Scientist: How does a nanobody grip a patch made largely of small side chains, prolines and exposed backbone, with few charges to pair with? That is the problem at this site on S-adenosylmethionine decarboxylase from a Gemmatimonadales bacterium.

The target sequence is: MDPAFNFHLHELTAISGARLADASGLSSVVVAAAGAVGMPPLGPPIVRGGPRGVVVVLLCRDGHIILHTLPDEGVCFVAVVARAPVDVDRGVQVISRGLARDGGRRGP

The starting nanobody is: QWQLVESGGGLVQAGGSLRLSCTASGFTLSKYQAGWYRQTAGNEREWVAFILGGDMILYADSVKGRFTISRDNAKNTVYLQMNSLKPEDTAVYYCATREPEGSLISSWGQGTPVTVSS

Structure prediction before any mutation:
């Protein structure tokens, strides 16, 4: 059976803590990823800031994108979820590139 | 205290244009994300366009290419230029602000009605 969803869950490491604490920059990267995947957003990104890190959620017509950062650890969890056959790997690539200013990495 | 005041709504023929304005008083608009929602009778408010920060702008799919949002920080005002209007754009348009690190709208304007007739 073909799955109803395509998704990619990924943890990026070795990212600048300043980048991971920057809610405006993180929102920009998420919006760029949605554009690259071809997922029209249903509204502006939802952001939770705070000392523990930033969470950005973008709800889209056919999926969603979530970032969750730990600036003190240089780590960012990425989830790109879409109805098939949308190519979610493109979205993860855009996020990885957008955060790579200080040598961010594609994790496992 | 702080307020959002919309203006520029009215009656316009299909294919026409309107420019909505929303002026903030009591606070600095550029410190917030700002944009527009709209509401038709019997429905929830739907998002139209938002300025998220810097030059990052986001539009609902239904208005992309026809509507343009902009901000004049010196006038503490956000605009919605609406071109190629359709009867389906008939709604009450609301200005809204949101904190950059928040998920909830922090303030709403009173709304300005727009009617697009055939």
């Amino acid at each position: 059976m073909d799955p109803a969803f395509n998704f990619h869950l990924h943890e990026l490491t070795a990212i600048s803590g300043a980048r991971l604490a920057d809610a405006s920059g993180l929102s920009s990267v998420v919006v760029a990823a949605a554009g690259a995947v071809g997922m029209p957003p249903l509204g502006p990104p939802i952001v939770r800031g705070g000392p523990r890190g930033v969470v950005v959620v973008l709800l889209c017509r056919d999926g969603h994108i979530i970032l969750h950062t730990l600036p003190d650890e240089g780590v960012c969890f990425v989830a790109v979820v879409a109805r098939a056959p949308v190519d979610v790997d493109r979205g993860v690539q855009v996020i990885s590139r957008g955060l790579a200013r200080d040598g961010g990495r594609r994790g496992p | 205290q702080w307020q959002l005041v919309e203006s520029g709504g009215g009656l316009v023929q299909a294919g026409g244009s309107l420019r909505l304005s929303c002026t903030a008083s009591g606070f600095t608009l550029s410190k917030y994300q700002a944009g527009w929602y709209r509401q038709t009778a019997g429905n929830e408010r739907e998002w139209v366009a938002f300025i998220l920060g810097g030059d990052m702008i986001l539009y609902a799919d239904s208005v992309k290419g026809r509507f343009t949002i902009s901000r004049d920080n010196a006038k503490n005002t956000v605009y919605l230029q609406m071109n190629s209007l359709k009867p389906e754009d008939t709604a009450v348009y609301y200005c809204a602000t949101r904190e950059p690190e928040g998920s909830l709208i922090s303030s709403w304007g009173q709304g300005t009605p727009v009617t697009v007739s055939s």

Colleague: It has to match shape and place its hydrogen bonds precisely. Every structure and outcome here is computed, and none is confirmed by experiment. Numbering runs sequentially along each chain, without an antibody scheme, and the parent is the best design so far.

Scientist: How does E101T, in CDR3, fare against the starting design?

Colleague: About equally, by prediction. The start has no reliable placement on the target, so the glutamate's contacts are unknown. The threonine rests against target A23, but the swap is not kept.

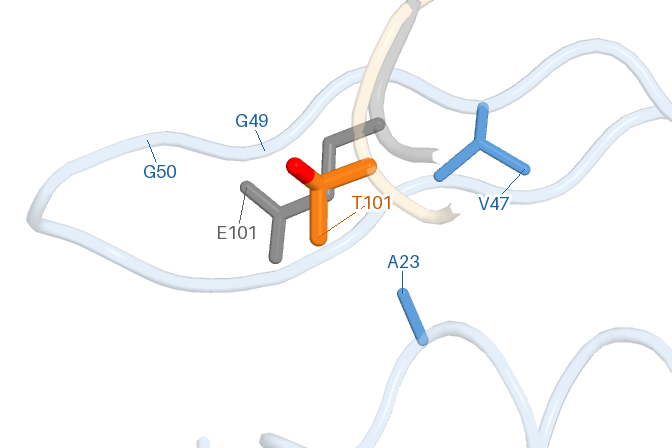
E101T near target A23, V47, G49 and G50, with the old side chain gray, the new one orange and target residues blue. Dashes in these pictures mark polar contacts in a single prediction; only those that persist from model to model count as bonds in the text.

Scientist: Would R98T, also in CDR3, help or hurt?

Colleague: It is predicted to hurt. A long, positive side chain becomes short and neutral, but neither design is placed reliably enough to show why that matters.

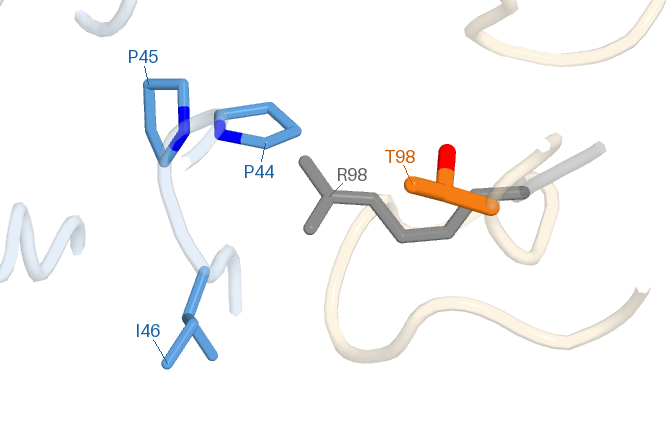
R98T beside target P44, P45 and I46.

Scientist: Is M56L+R98Y+E101Y favourable or unfavourable for binding?

Colleague: Unfavourable, as modelled. It puts a branched side chain in CDR2 and two aromatic rings in CDR3. The pose stays uncertain, and no single swap can be blamed.

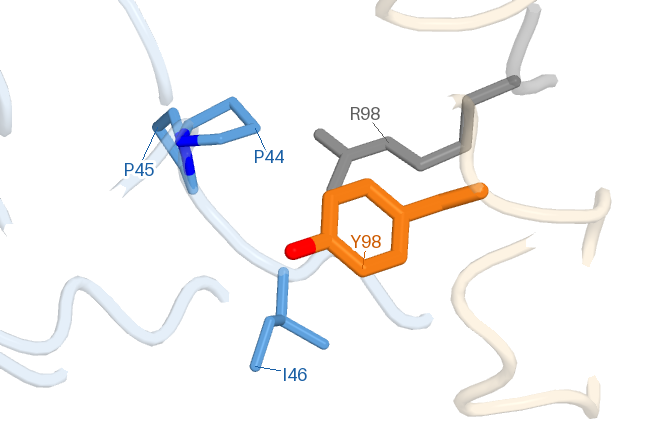
R98Y with target P44, P45 and I46.

Scientist: Is binding lost with L58I, in CDR2?

Colleague: No, predicted binding is preserved. The leucine's contacts are unresolved, while isoleucine lies against target V31 and P41, a reasonable nonpolar match. With no clear gain, the start remains the parent.

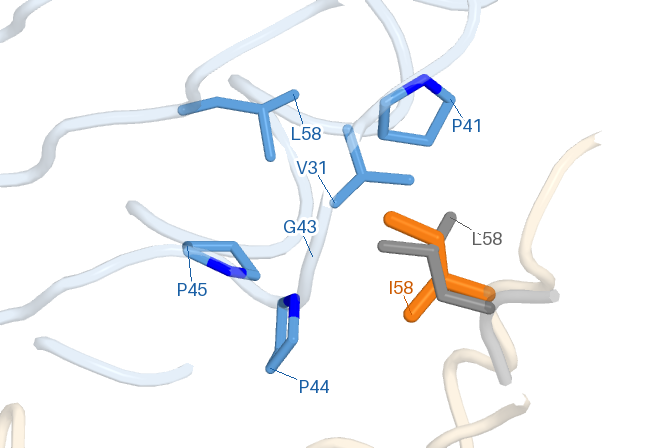
L58I among target V31, P41, G43, P44 and P45.

Scientist: How does F50M+L58H+R98K compare with the parent?

Colleague: It is predicted to fare worse. CDR2 loses a phenyl ring and gains a polar histidine, while CDR3 keeps its charge. Without a trustworthy pose, contacts offer no explanation.

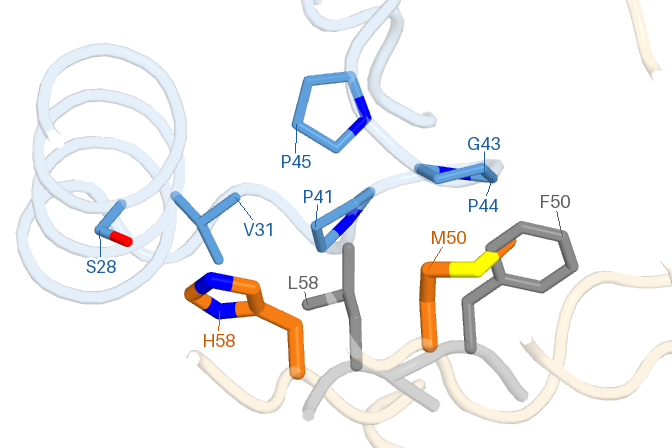
L58H and F50M near target S28, V31, P41 and P44.

Scientist: Would R98V help or hurt the interaction?

Colleague: Hurt, according to the prediction. Valine lacks arginine's reach, charge and side-chain hydrogen bonding, but neither design settles into a pose that shows which counts.

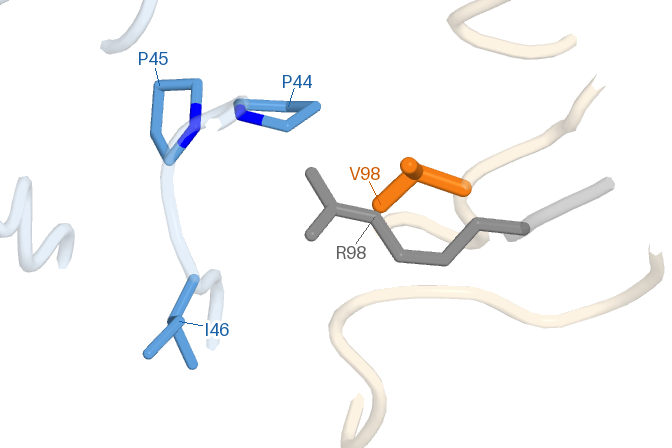
R98V alongside target P44, P45 and I46.

Scientist: Is L52R+Y59V+E101Y favourable or unfavourable?

Colleague: It is computed to be unfavourable. CDR2 gains a charge and loses a ring, and CDR3 does the reverse. The placement is again too doubtful to supply a cause.

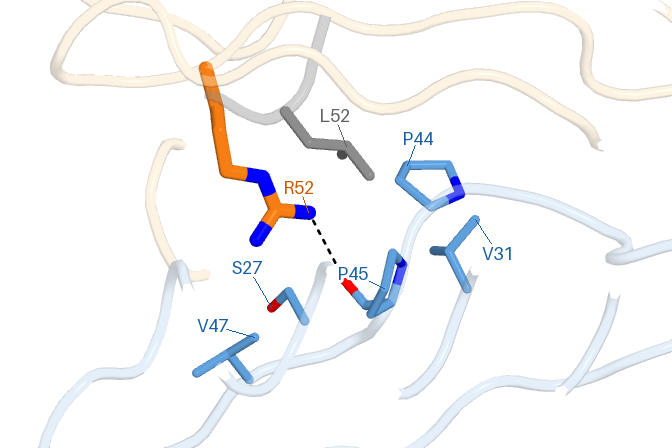
L52R near target S27, V31, P44, P45 and V47.

Scientist: Is binding lost with M56T+L58F+E101L?

Colleague: Yes, predicted binding declines. In the binder, position 56 shrinks, 58 grows and 101 turns nonpolar. There are no dependable contacts before or after, and this variant cannot separate the three effects.

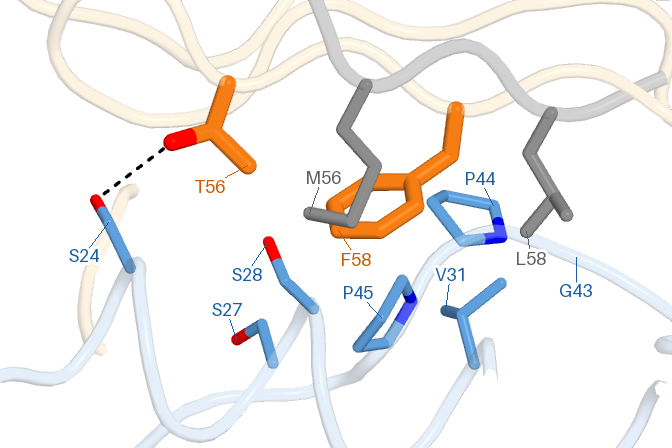
L58F and M56T near target S24, S27, S28, V31 and P44.

Scientist: How does M56T fare by itself?

Colleague: Far better in the prediction, and it becomes the parent. Where methionine gives no settled pose, threonine hydrogen bonds to target S28 and nestles against S28 and V31. Its hydroxyl and methyl groups seem to suit a helix with polar and nonpolar side chains together. This suggests that L58F, E101L or both cancel the benefit in the previous variant.

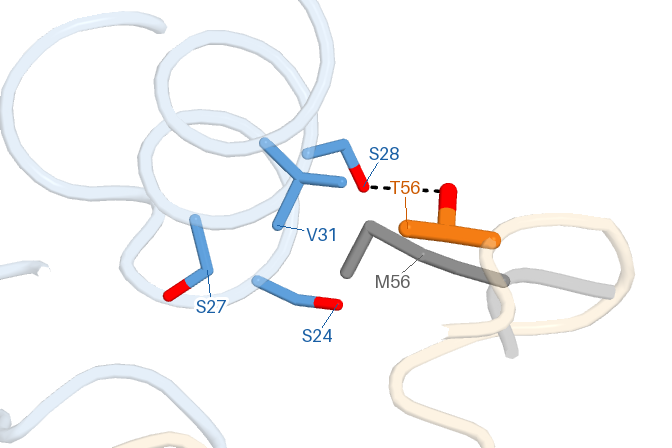
M56T beside target S24, S27, S28 and V31.

Scientist: On this parent, would R98T help or hurt?

Colleague: It is expected to hurt badly. Binder R98 lies against target P44 and hydrogen bonds to the backbone of P45. With threonine, the nanobody no longer has a reliable pose, plausibly because the short side chain cannot reach that backbone.

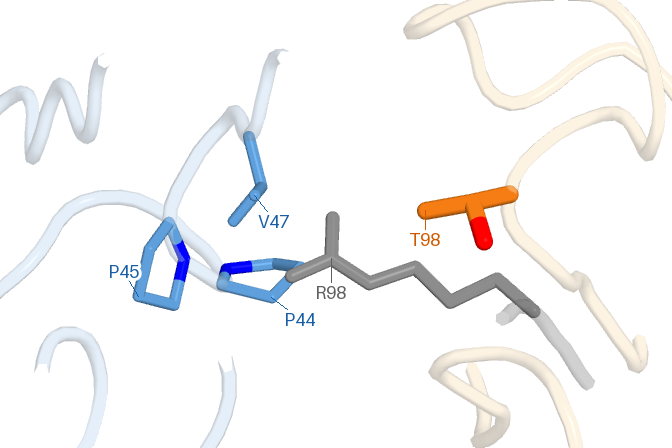
R98T with target P44, P45 and V47.

Scientist: Is I57T+E101T+L104E favourable or unfavourable?

Colleague: Favourable, as computed, and all three swaps carry forward. Binder position 57 goes from no steady contact to grazing target V31, and 104 has no steady contact either way. Binder E101 rests on target A23 and shares a backbone hydrogen bond with G49, whereas T101 only brushes target A23, V47, R48 and G49. Framework D61 gains contact with target R61. These contacts don't clearly explain the gain, and no swap earns sole credit.

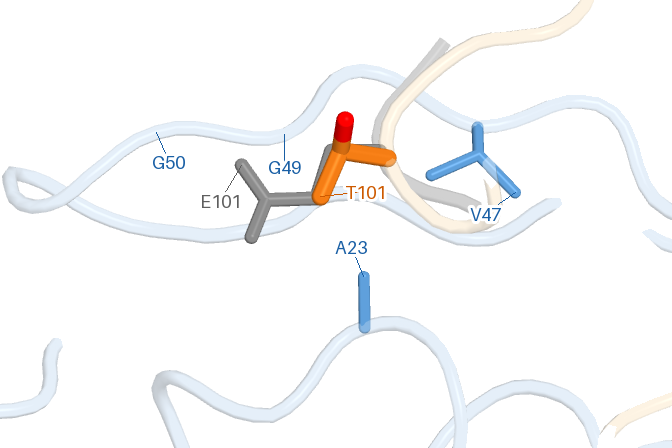
E101T near target A23, V47, G49 and G50.

Scientist: Is binding lost with G54S+Y59A+S103R?

Colleague: Yes, modelled binding declines. In CDR2, S54 adds a hydrogen bond to target S28, but neighbouring G53 loses its own, and position 59 skims target P41 either way. In CDR3, S103 sits against target I46 and hydrogen bonds to the V47 backbone, while arginine holds no steady contact. That loss may contribute, though it isn't isolated.

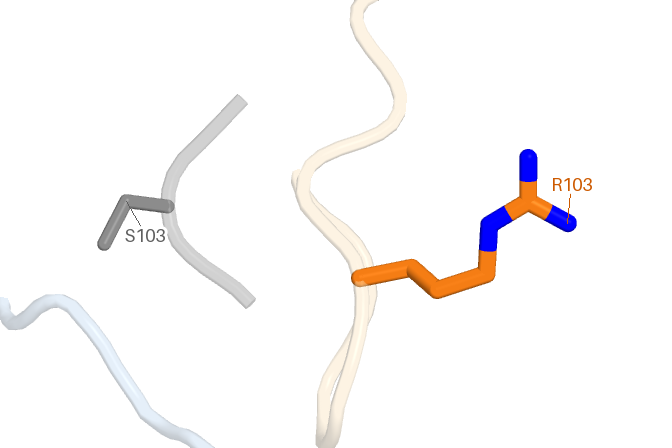
S103R, with the old binder laid onto the new pose and no target residue close enough to draw.

Scientist: How does P100Y, in CDR3, fare against the parent?

Colleague: Worse, by prediction. Proline rests on target S24, whereas tyrosine only grazes V47. Binder T101 gains packing and G102 a backbone hydrogen bond with target V47, but binder S103 loses its bond there, and binder D61 leaves target R61. Proline's rigid ring may keep the loop in a better-fitting shape.

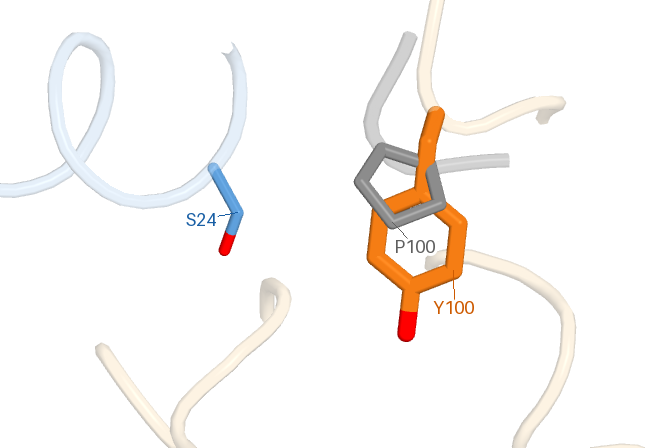
P100Y beside target S24.

Scientist: Would G102S, in the same loop, help or hurt?

Colleague: Neither, really, as modelled, so the parent stays. Both residues just brush target V47. Binder R98 loses its packing against target P44 at no evident cost.

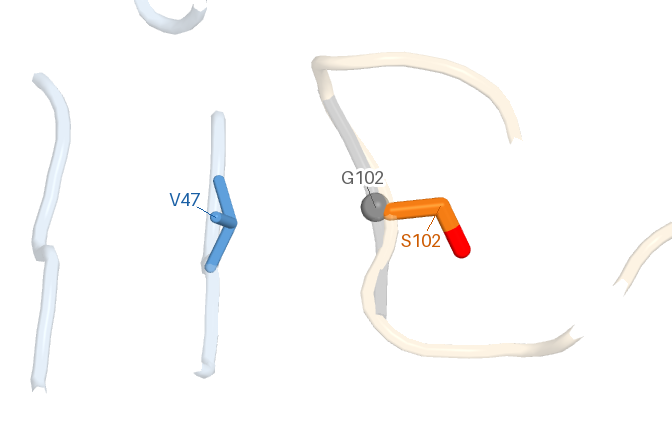
G102S next to target V47.

Scientist: Is R98I favourable or unfavourable for binding?

Colleague: The prediction is unfavourable. Isoleucine keeps the contact with target P44, but its side chain cannot hydrogen bond to the P45 backbone. Binder G53 and S103 also lose their bonds to target S28 and V47, respectively. Arginine's long reach and polar tip probably help seat the wider interface.

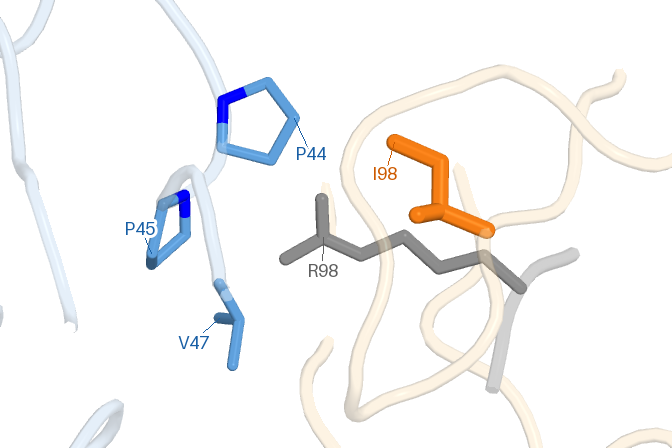
R98I near target P44, P45 and V47.

Scientist: Is binding lost with G102D?

Colleague: No, it is predicted to be preserved, and the parent is unchanged. Aspartate, like glycine, only skims target V47. Binder D61 and R98 lose their packing on target R61 and P44, respectively, so those contacts look dispensable.

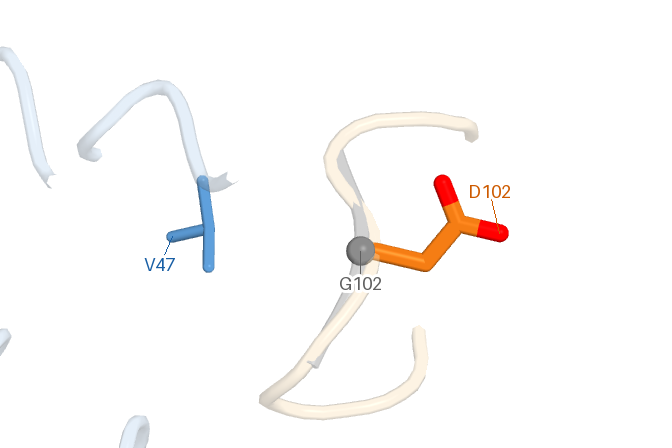
G102D beside target V47.

Scientist: How does G102R fare against the parent?

Colleague: It is predicted to fare better and becomes the parent. Arginine still only grazes target V47, and the same two packing contacts disappear as with aspartate, so the contacts don't explain the gain. A longer-range effect of the positive charge is possible, but that is conjecture.

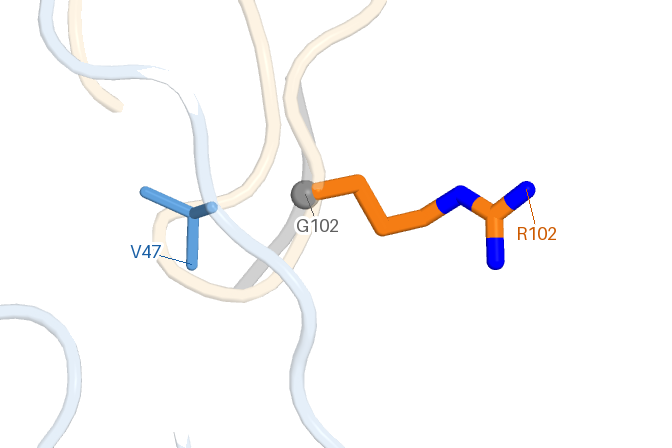
G102R alongside target V47.

Scientist: Would S103D help or hurt?

Colleague: Hurt, in the prediction. Aspartate stays against target I46 and gains a salt bridge with target R48, but gives up serine's hydrogen bond to the V47 backbone. A backbone bond between binder T101 and target G49, present in this parent, goes too. Charged aspartate cannot donate a hydrogen bond as serine's hydroxyl can, and the salt bridge apparently fails to compensate.

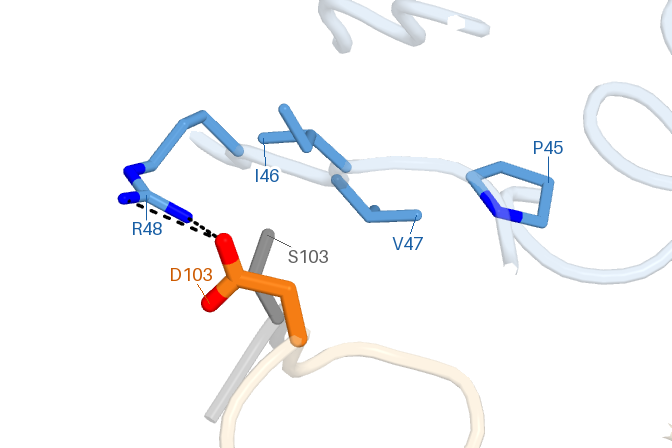
S103D with target P45, I46, V47 and R48.

Scientist: Which design comes out best overall?

Colleague: The one carrying M56T+I57T+E101T+G102R+L104E. It is predicted to bind far better than the start, with a confidently modelled interface.

Its sequence is: QWQLVESGGGLVQAGGSLRLSCTASGFTLSKYQAGWYRQTAGNEREWVAFILGGDTTLYADSVKGRFTISRDNAKNTVYLQMNSLKPEDTAVYYCATREPTRSEISSWGQGTPVTVSS

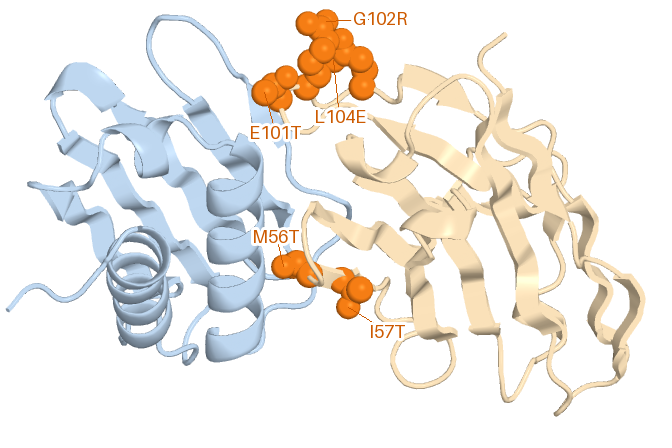
The whole final complex, with the target pale blue, the binder pale orange and side chains that differ from the start as orange spheres.

Scientist: So what does this target want from a binder?

Colleague: The predictions favour nonpolar cover for the target's proline-rich loop. Binder framework W47 spans target P41 through P44, binder F50 meets P44, and binder L58 bridges P41 and V31, with isoleucine tolerated there in the starting design. At the margins, binder D61 touches target P40 and binder L52 touches target S27. Against the helix, the clearest preference is threonine at binder 56, small enough to fit while bonding to target S28 and packing on V31.

In CDR3, they favour hydrogen bonds to the target's backbone: R98 to target P45, S103 to target V47, and the main chain of T101 to target G49. They also favour proline at binder 100 and arginine at 102, the latter for unclear reasons. They argue against shortening R98, putting a bulky ring at 100, or trading the hydroxyl of S103 for a charge, even one that makes a salt bridge.